Client: The target is monooxygenase ycnE from Bacteroidota: MKVYLTAILKAVPAHREEVLALLLEMVEASRKEEVCIQYDLHQVNSDENQFIFYEIWEDQAGLDAHNQQPYIVAFGKVAGEKLQETPQIIAMNKIA

The starting antibody Fv, numbered sequentially along each chain, is: VH: EVQLVQSGAEVKKPGESLKISCKGSGYNSFGSSFGWVRQMPGKGLEWMGLIYIGDSDTEYSPSFQGQVTISADKSITTAYLQWSSLKASDTAMYYCARADFQFFLQLKSWGQGTLVTVSS VL: DIVMTQTPLSSPVTLGQPASISCRSSQSLKKSYGRKRFSWLQQRPGQPPRLLIYEASKRLSGVPDRFSGSGAGTDFTLKISRVEAEDVGVYYCMQGLGFQYTFGGGTKVEIK

Consultant: Every structure and outcome here is a computed prediction, not a laboratory measurement.

Client: VH Tyr52 rests against target Val73 and Lys77. Does Tyr52Phe improve recognition of the target?

Consultant: Yes, predicted recognition improves, and this variant becomes the reference, the design to beat. The ring keeps both contacts, so its hydroxyl seems unnecessary beside valine and the carbon chain of lysine. Elsewhere, VL Lys31 gains a salt bridge to target Glu81, which may help, while VH Phe104 leaves target Gln84.

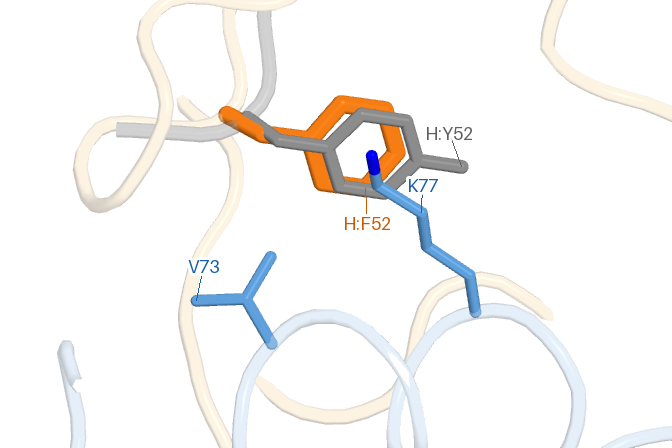
VH Tyr52Phe, with the old side chain gray, the new one orange, and target Val73 and Lys77 blue. Only one of the repeated predictions is pictured each time, with dashes for its possible hydrogen bonds; the description keeps to bonds found in a majority of the models.

Client: VH Asp55 forms a salt bridge with target Lys77, and VH Phe104 lies against target Gly80. Do Asp55Gln and Phe104Ile together reduce affinity?

Consultant: Yes, predicted affinity falls sharply, and no reliable binding arrangement emerges. Glutamine removes a complementary charge and isoleucine a broad aromatic face, but either loss could be responsible.

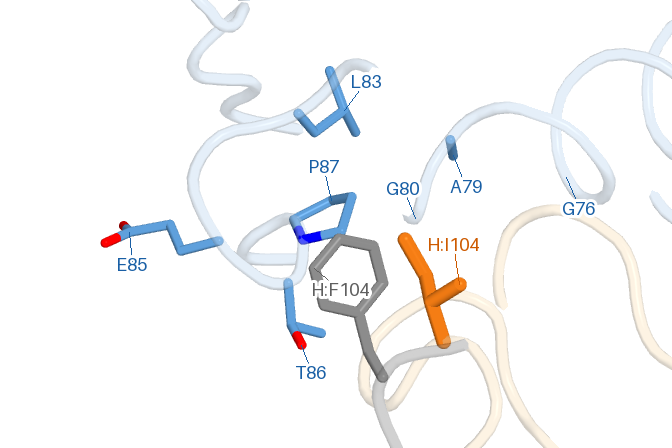
VH Phe104Ile near target Ala79, Gly80, Glu85, Thr86 and Pro87.

Client: VH Ser29 only grazes target Asn67 and Ile89. Is the antibody a worse binder than the reference after Ser29Leu?

Consultant: No, it is predicted to bind about the same, so serine stays. Leucine settles against target Ile89, but VH Asn28 loses its backbone hydrogen bond to target Asn67, and VH Phe30 leaves target Leu9 and Met26. The gain and losses may cancel.

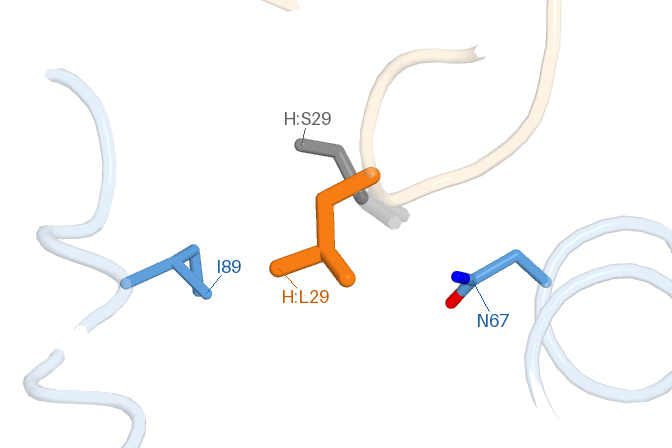
VH Ser29Leu beside target Asn67 and Ile89.

Client: Consider VH Phe52Trp with VH Gly54Arg. The phenylalanine contacts target Val73 and Lys77, and the glycine backbone hydrogen-bonds to target Gln68. Does the pair raise, lower or preserve binding?

Consultant: It greatly lowers predicted binding, and the antibody cannot be placed with confidence. Both replacements add bulk to CDR-H2, so crowding is plausible, though their effects cannot be separated.

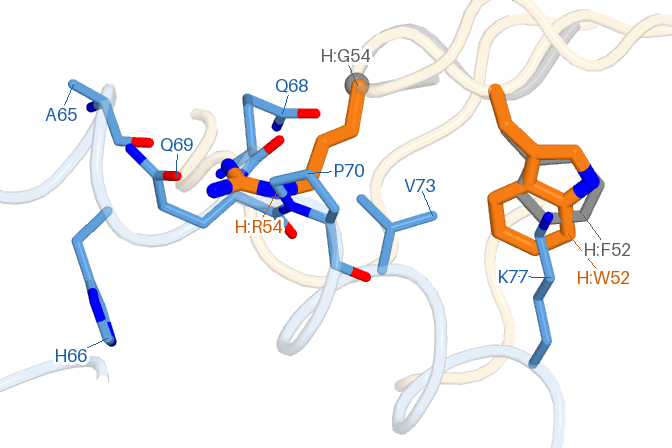
VH Phe52Trp and Gly54Arg, overlaid on the reference pose, near target Gln68, Pro70, Val73 and Lys77.

Client: VH Gly31 shares a backbone-to-backbone hydrogen bond with target Asn67. Does Gly31Asn improve recognition?

Consultant: No, modelled recognition worsens. Asparagine trades that bond for contact with target Val73. VH Phe30 also loses target Leu9 and Pro87, and the VL Lys31 salt bridge disappears. Having no side chain probably lets glycine bring this loop close enough for the backbones to pair.

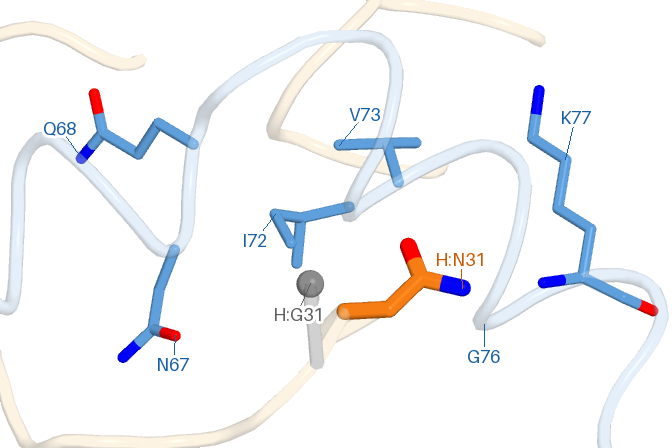
VH Gly31Asn among target Asn67, Gln68, Ile72 and Val73.

Client: VH Tyr27 brushes target Asp64 and Asn67, while VH Asp57 forms a salt bridge with target Lys77. Do Tyr27Glu and Asp57Asn reduce affinity?

Consultant: Yes, they reduce expected affinity. The neutral asparagine hardly reaches target Lys77, the glutamate skims target Asp64, and VH Phe30 loses target Leu9 and Met26. Breaking a charge pair and bringing two acids near each other could both hurt, but neither is tested alone.

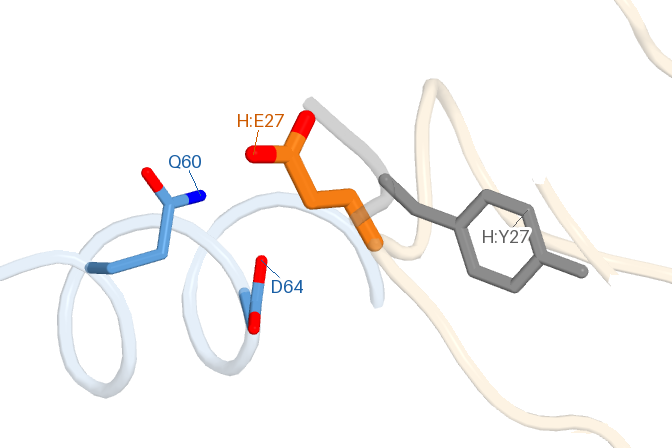
VH Tyr27Glu near target Gln60 and Asp64.

Client: VH Phe101 sits against target Pro87. VL Arg35 hydrogen-bonds to the backbone of target Gly80, Leu83 and Gln84, and also leans on that glutamine. Is binding worse after VH Phe101Leu and VL Arg35Leu?

Consultant: No, predicted binding is better, and both replacements enter the reference. The antibody shifts: VH Leu101 meets target Val73, Gly76 and Lys77, while VL Leu35 has no stable partner. The backbones of VH Ser29 and Ser32 gain hydrogen bonds to target Gln68, and VH Phe30 exchanges target Leu9, Met26 and Phe75 for Asn67. The new seating probably outweighs the lost arginine bonds, though neither replacement can take sole credit.

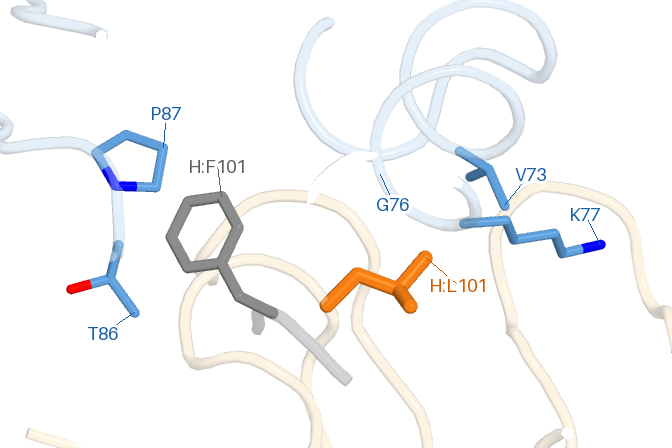
VH Phe101Leu with target Val73, Gly76, Lys77, Thr86 and Pro87.

Client: Consider VL Phe99Trp, where the phenylalanine lies along target Lys77. Does it raise, lower or preserve binding?

Consultant: It lowers computed binding severely. Tryptophan scarcely contacts the lysine, and the antibody shifts again. Contacts appear with target Val12, Phe75 and Thr86, but the newly formed bonds to target Gln68 vanish. The larger ring may not fit the reference arrangement.

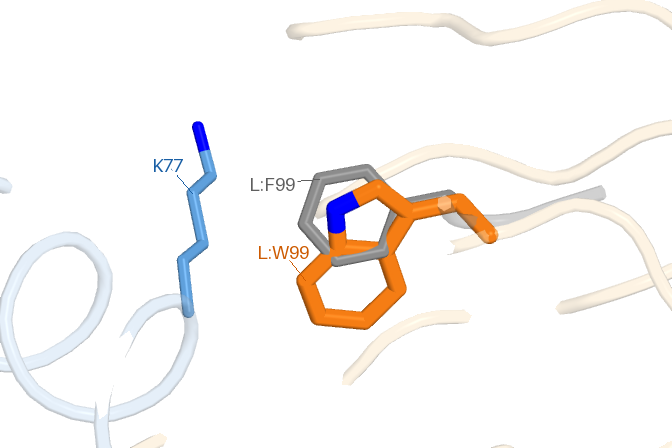
VL Phe99Trp beside target Lys77.

Client: VH Gln102 makes only glancing contact with target Thr86, Pro87 and Ile89. Does Gln102Phe improve recognition?

Consultant: No, predicted recognition is far worse. The new ring rests on target Pro87, while VH Phe30 loses that same partner and VH Ser29 and Ser32 lose their bonds to target Gln68. The two rings may compete for one patch, displacing CDR-H1.

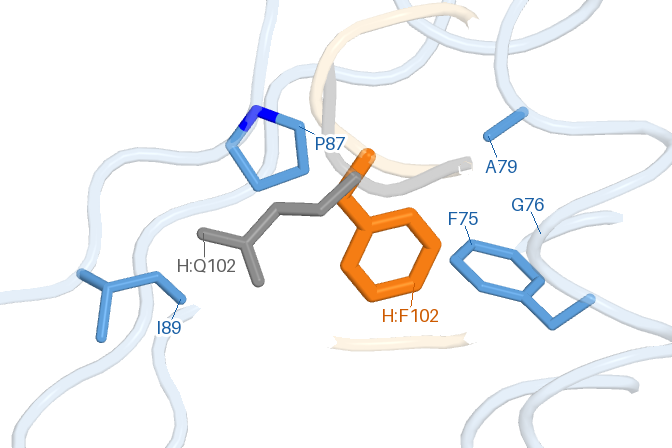
VH Gln102Phe near target Phe75, Ala79, Pro87 and Ile89.

Client: VH Ser29 now bonds to target Gln68 through its backbone, and VH Phe103 just reaches target Thr86. Do Ser29Leu and Phe103Lys reduce affinity?

Consultant: Yes, modelled affinity drops steeply. Leucine finds no lasting contact, lysine only grazes target Thr86, and CDR-H1 loses hydrogen bonds to target Asn67 and Gln68. The earlier tolerance of VH Ser29Leu may not carry over to this seating, or the lysine may be responsible.

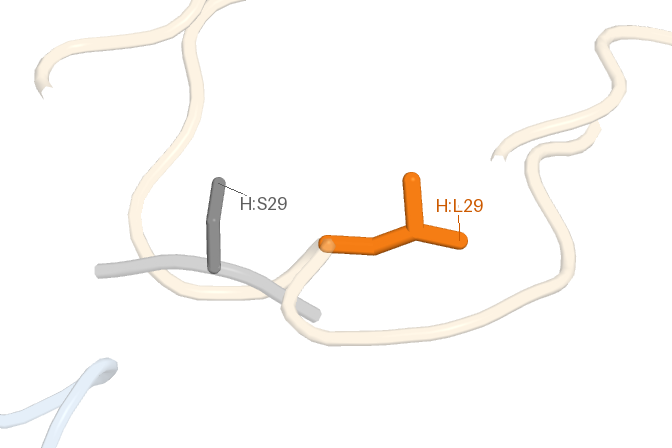
VH Ser29Leu, with the reference overlaid on the new pose and no target residue near enough to draw.

Client: VL Lys36 hydrogen-bonds to the backbone of target Gly80 and Leu83. Is the antibody a worse binder after Lys36Leu?

Consultant: Yes, it is predicted to bind worse. Leucine makes no steady contact, although VL Tyr33 picks up target Val12. Backbone carbonyls near a helix end often accept hydrogen bonds, and a leucine side chain cannot donate any, which probably explains the loss.

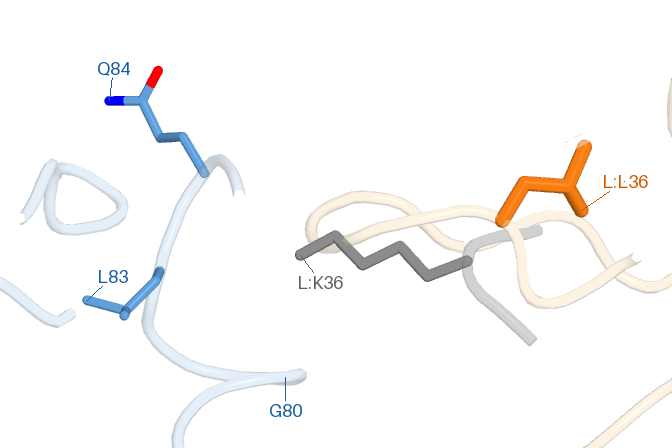
VL Lys36Leu near target Gly80, Leu83 and Gln84.

Client: Consider VH Asn28Ser, where the asparagine's backbone hydrogen-bonds to target Asn67. Does it raise, lower or preserve binding?

Consultant: It roughly preserves predicted binding, and the reference is unchanged. Serine keeps only a faint contact with target Asn67, suggesting that this particular bond contributes little by itself.

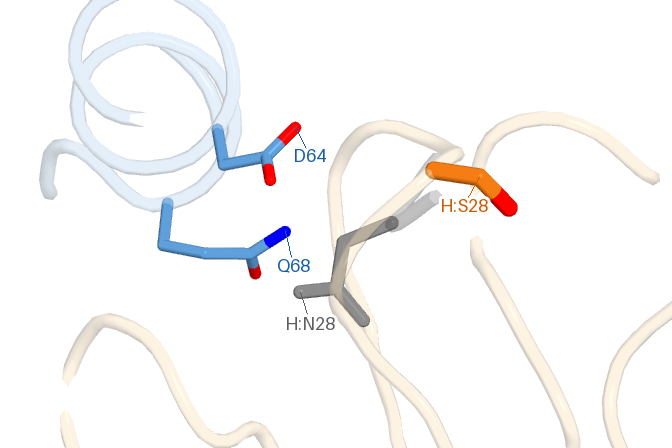
VH Asn28Ser near target Asp64 and Gln68.

Client: VH Leu101 nestles against target Val73, Gly76 and Lys77. Does Leu101His improve recognition?

Consultant: No, computed recognition worsens greatly. Histidine retains only target Gly76. VH Phe30 moves toward target Leu9, Phe75 and Ile89, and VH Ser29 and Ser32 release target Gln68. A flexible, nonpolar side chain seems to suit this helix face better than a flat, polar ring.

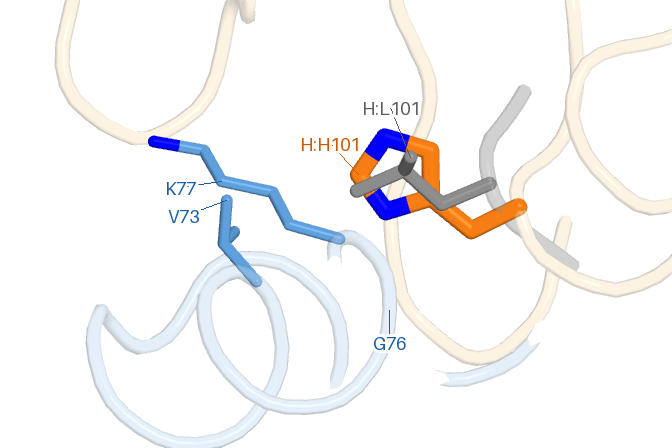
VH Leu101His with target Val73, Gly76 and Lys77.

Client: Back to VL Phe99, which lies against target Lys77. Does Phe99Leu reduce affinity?

Consultant: Yes, predicted affinity is much lower, with no dependable pose to inspect. Since tryptophan also fares badly, the position appears to need both the size and the flat face of phenylalanine against the lysine.

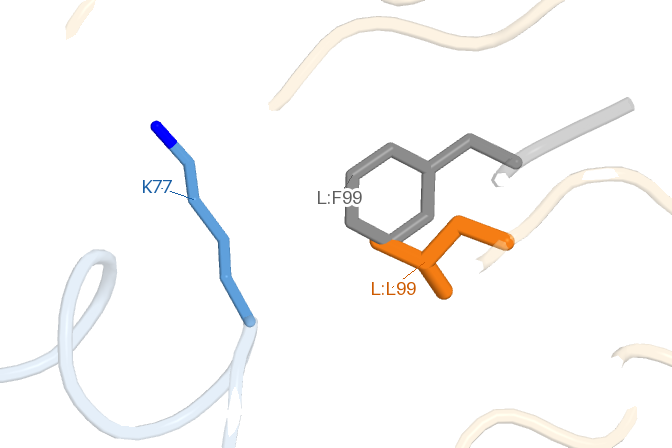
VL Phe99Leu beside target Lys77.

Client: VH Phe30 touches target Asn67, Ile72 and Pro87. Is binding worse than the reference's after Phe30Thr?

Consultant: Yes, expected binding is far worse. Threonine hydrogen-bonds to target Asn67 and still touches Ile72, but misses Pro87. VH Ser29 and Ser32 lose target Gln68, while VL Tyr33 gains target Val12 and Gln84. A small polar group apparently cannot replace a ring that spans the patch and may brace the loop.

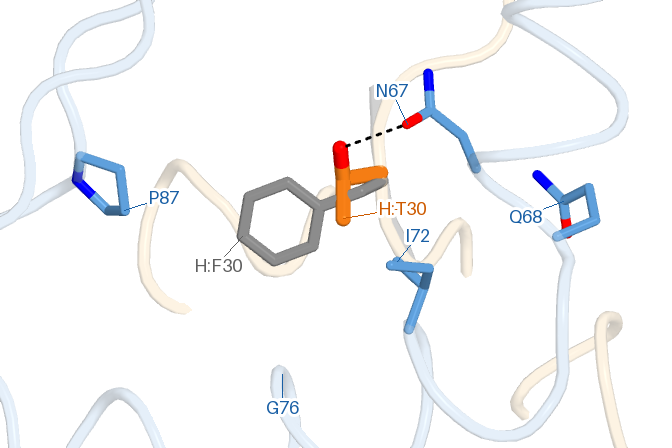
VH Phe30Thr among target Asn67, Gln68, Ile72 and Pro87.

Client: Consider VH Ile53Gln, where the isoleucine lightly touches target Gln68. Does it raise, lower or preserve binding?

Consultant: It lowers predicted binding. Glutamine touches the same residue just as lightly, and VH Asn28 loses its bond to target Asn67. Other variants lose that bond without penalty, so the contacts do not explain this result.

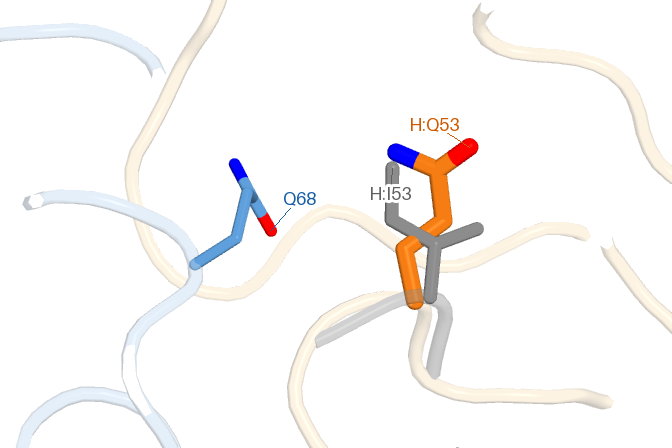
VH Ile53Gln beside target Gln68.

Client: VL Tyr33 lies over target Gly80 and Glu81. Does Tyr33Asn improve recognition?

Consultant: Yes, predicted recognition improves, and this variant becomes the reference. Asparagine hydrogen-bonds to the backbone of target Gly80 and Leu83, and VL Lys31 forms a salt bridge with target Glu81 again. The compact amide probably suits the helix end and may leave room for that charge pair.

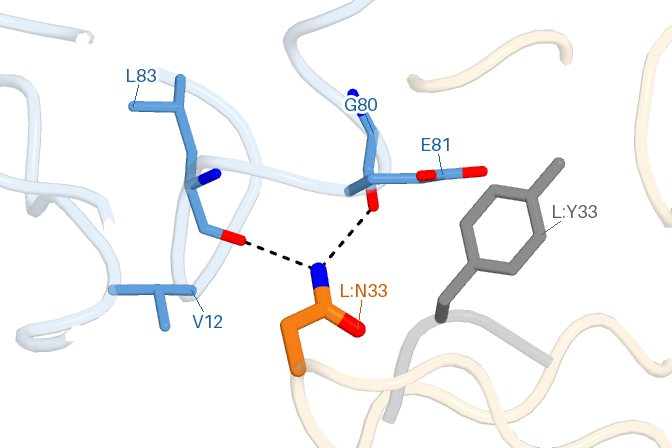
VL Tyr33Asn, with the reference overlaid on the new pose, near target Gly80, Glu81 and Leu83.

Client: Which design is best overall?

Consultant: That last variant, which is predicted to bind far better than the start and has a confidently modelled interface. It carries VH Tyr52Phe, VH Phe101Leu, VL Tyr33Asn and VL Arg35Leu: VH: EVQLVQSGAEVKKPGESLKISCKGSGYNSFGSSFGWVRQMPGKGLEWMGLIFIGDSDTEYSPSFQGQVTISADKSITTAYLQWSSLKASDTAMYYCARADLQFFLQLKSWGQGTLVTVSS VL: DIVMTQTPLSSPVTLGQPASISCRSSQSLKKSNGLKRFSWLQQRPGQPPRLLIYEASKRLSGVPDRFSGSGAGTDFTLKISRVEAEDVGVYYCMQGLGFQYTFGGGTKVEIK

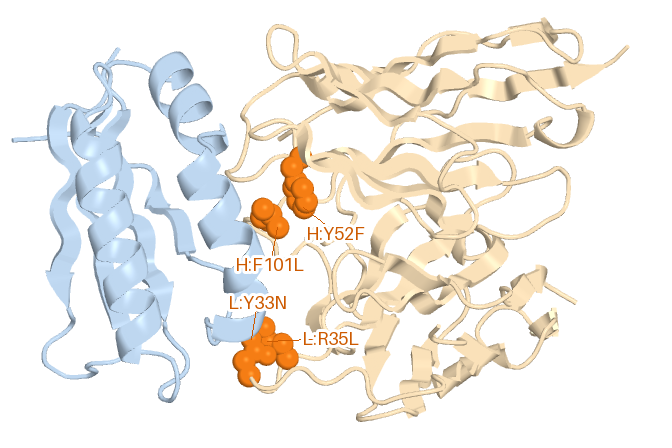
The final complex, with the target pale blue, the antibody pale orange and side chains that differ from the start as orange spheres.

Client: What does this target want from a binder?

Consultant: The predictions favor closely fitted nonpolar side chains on the target helix bearing Val73, Gly76 and Lys77: phenylalanine at VH 52 and VL 99, and leucine at VH 101. VH Asp55 and Asp57 complement the lysine's charge, and VH Phe104 covers target Ala79, Gly80 and the following loop, though these three are changed only alongside other replacements.

In CDR-H1, they favor a large ring at VH 30, glycine at VH 31, and a backbone positioned to bond with target Asn67 and Gln68. In CDR-L1, they favor hydrogen-bond donors such as VL Asn33 facing the backbone of target Gly80 and Leu83, with VL Lys31 paired to target Glu81.

They disfavor resizing VL Phe99, placing polar side chains at VH 30, 53 or 101, adding a ring at VH 102, enlarging VH 52 and 54 together, and making VL 36 nonpolar. New contacts elsewhere do not appear to compensate for pulling CDR-H1 away from target Gln68.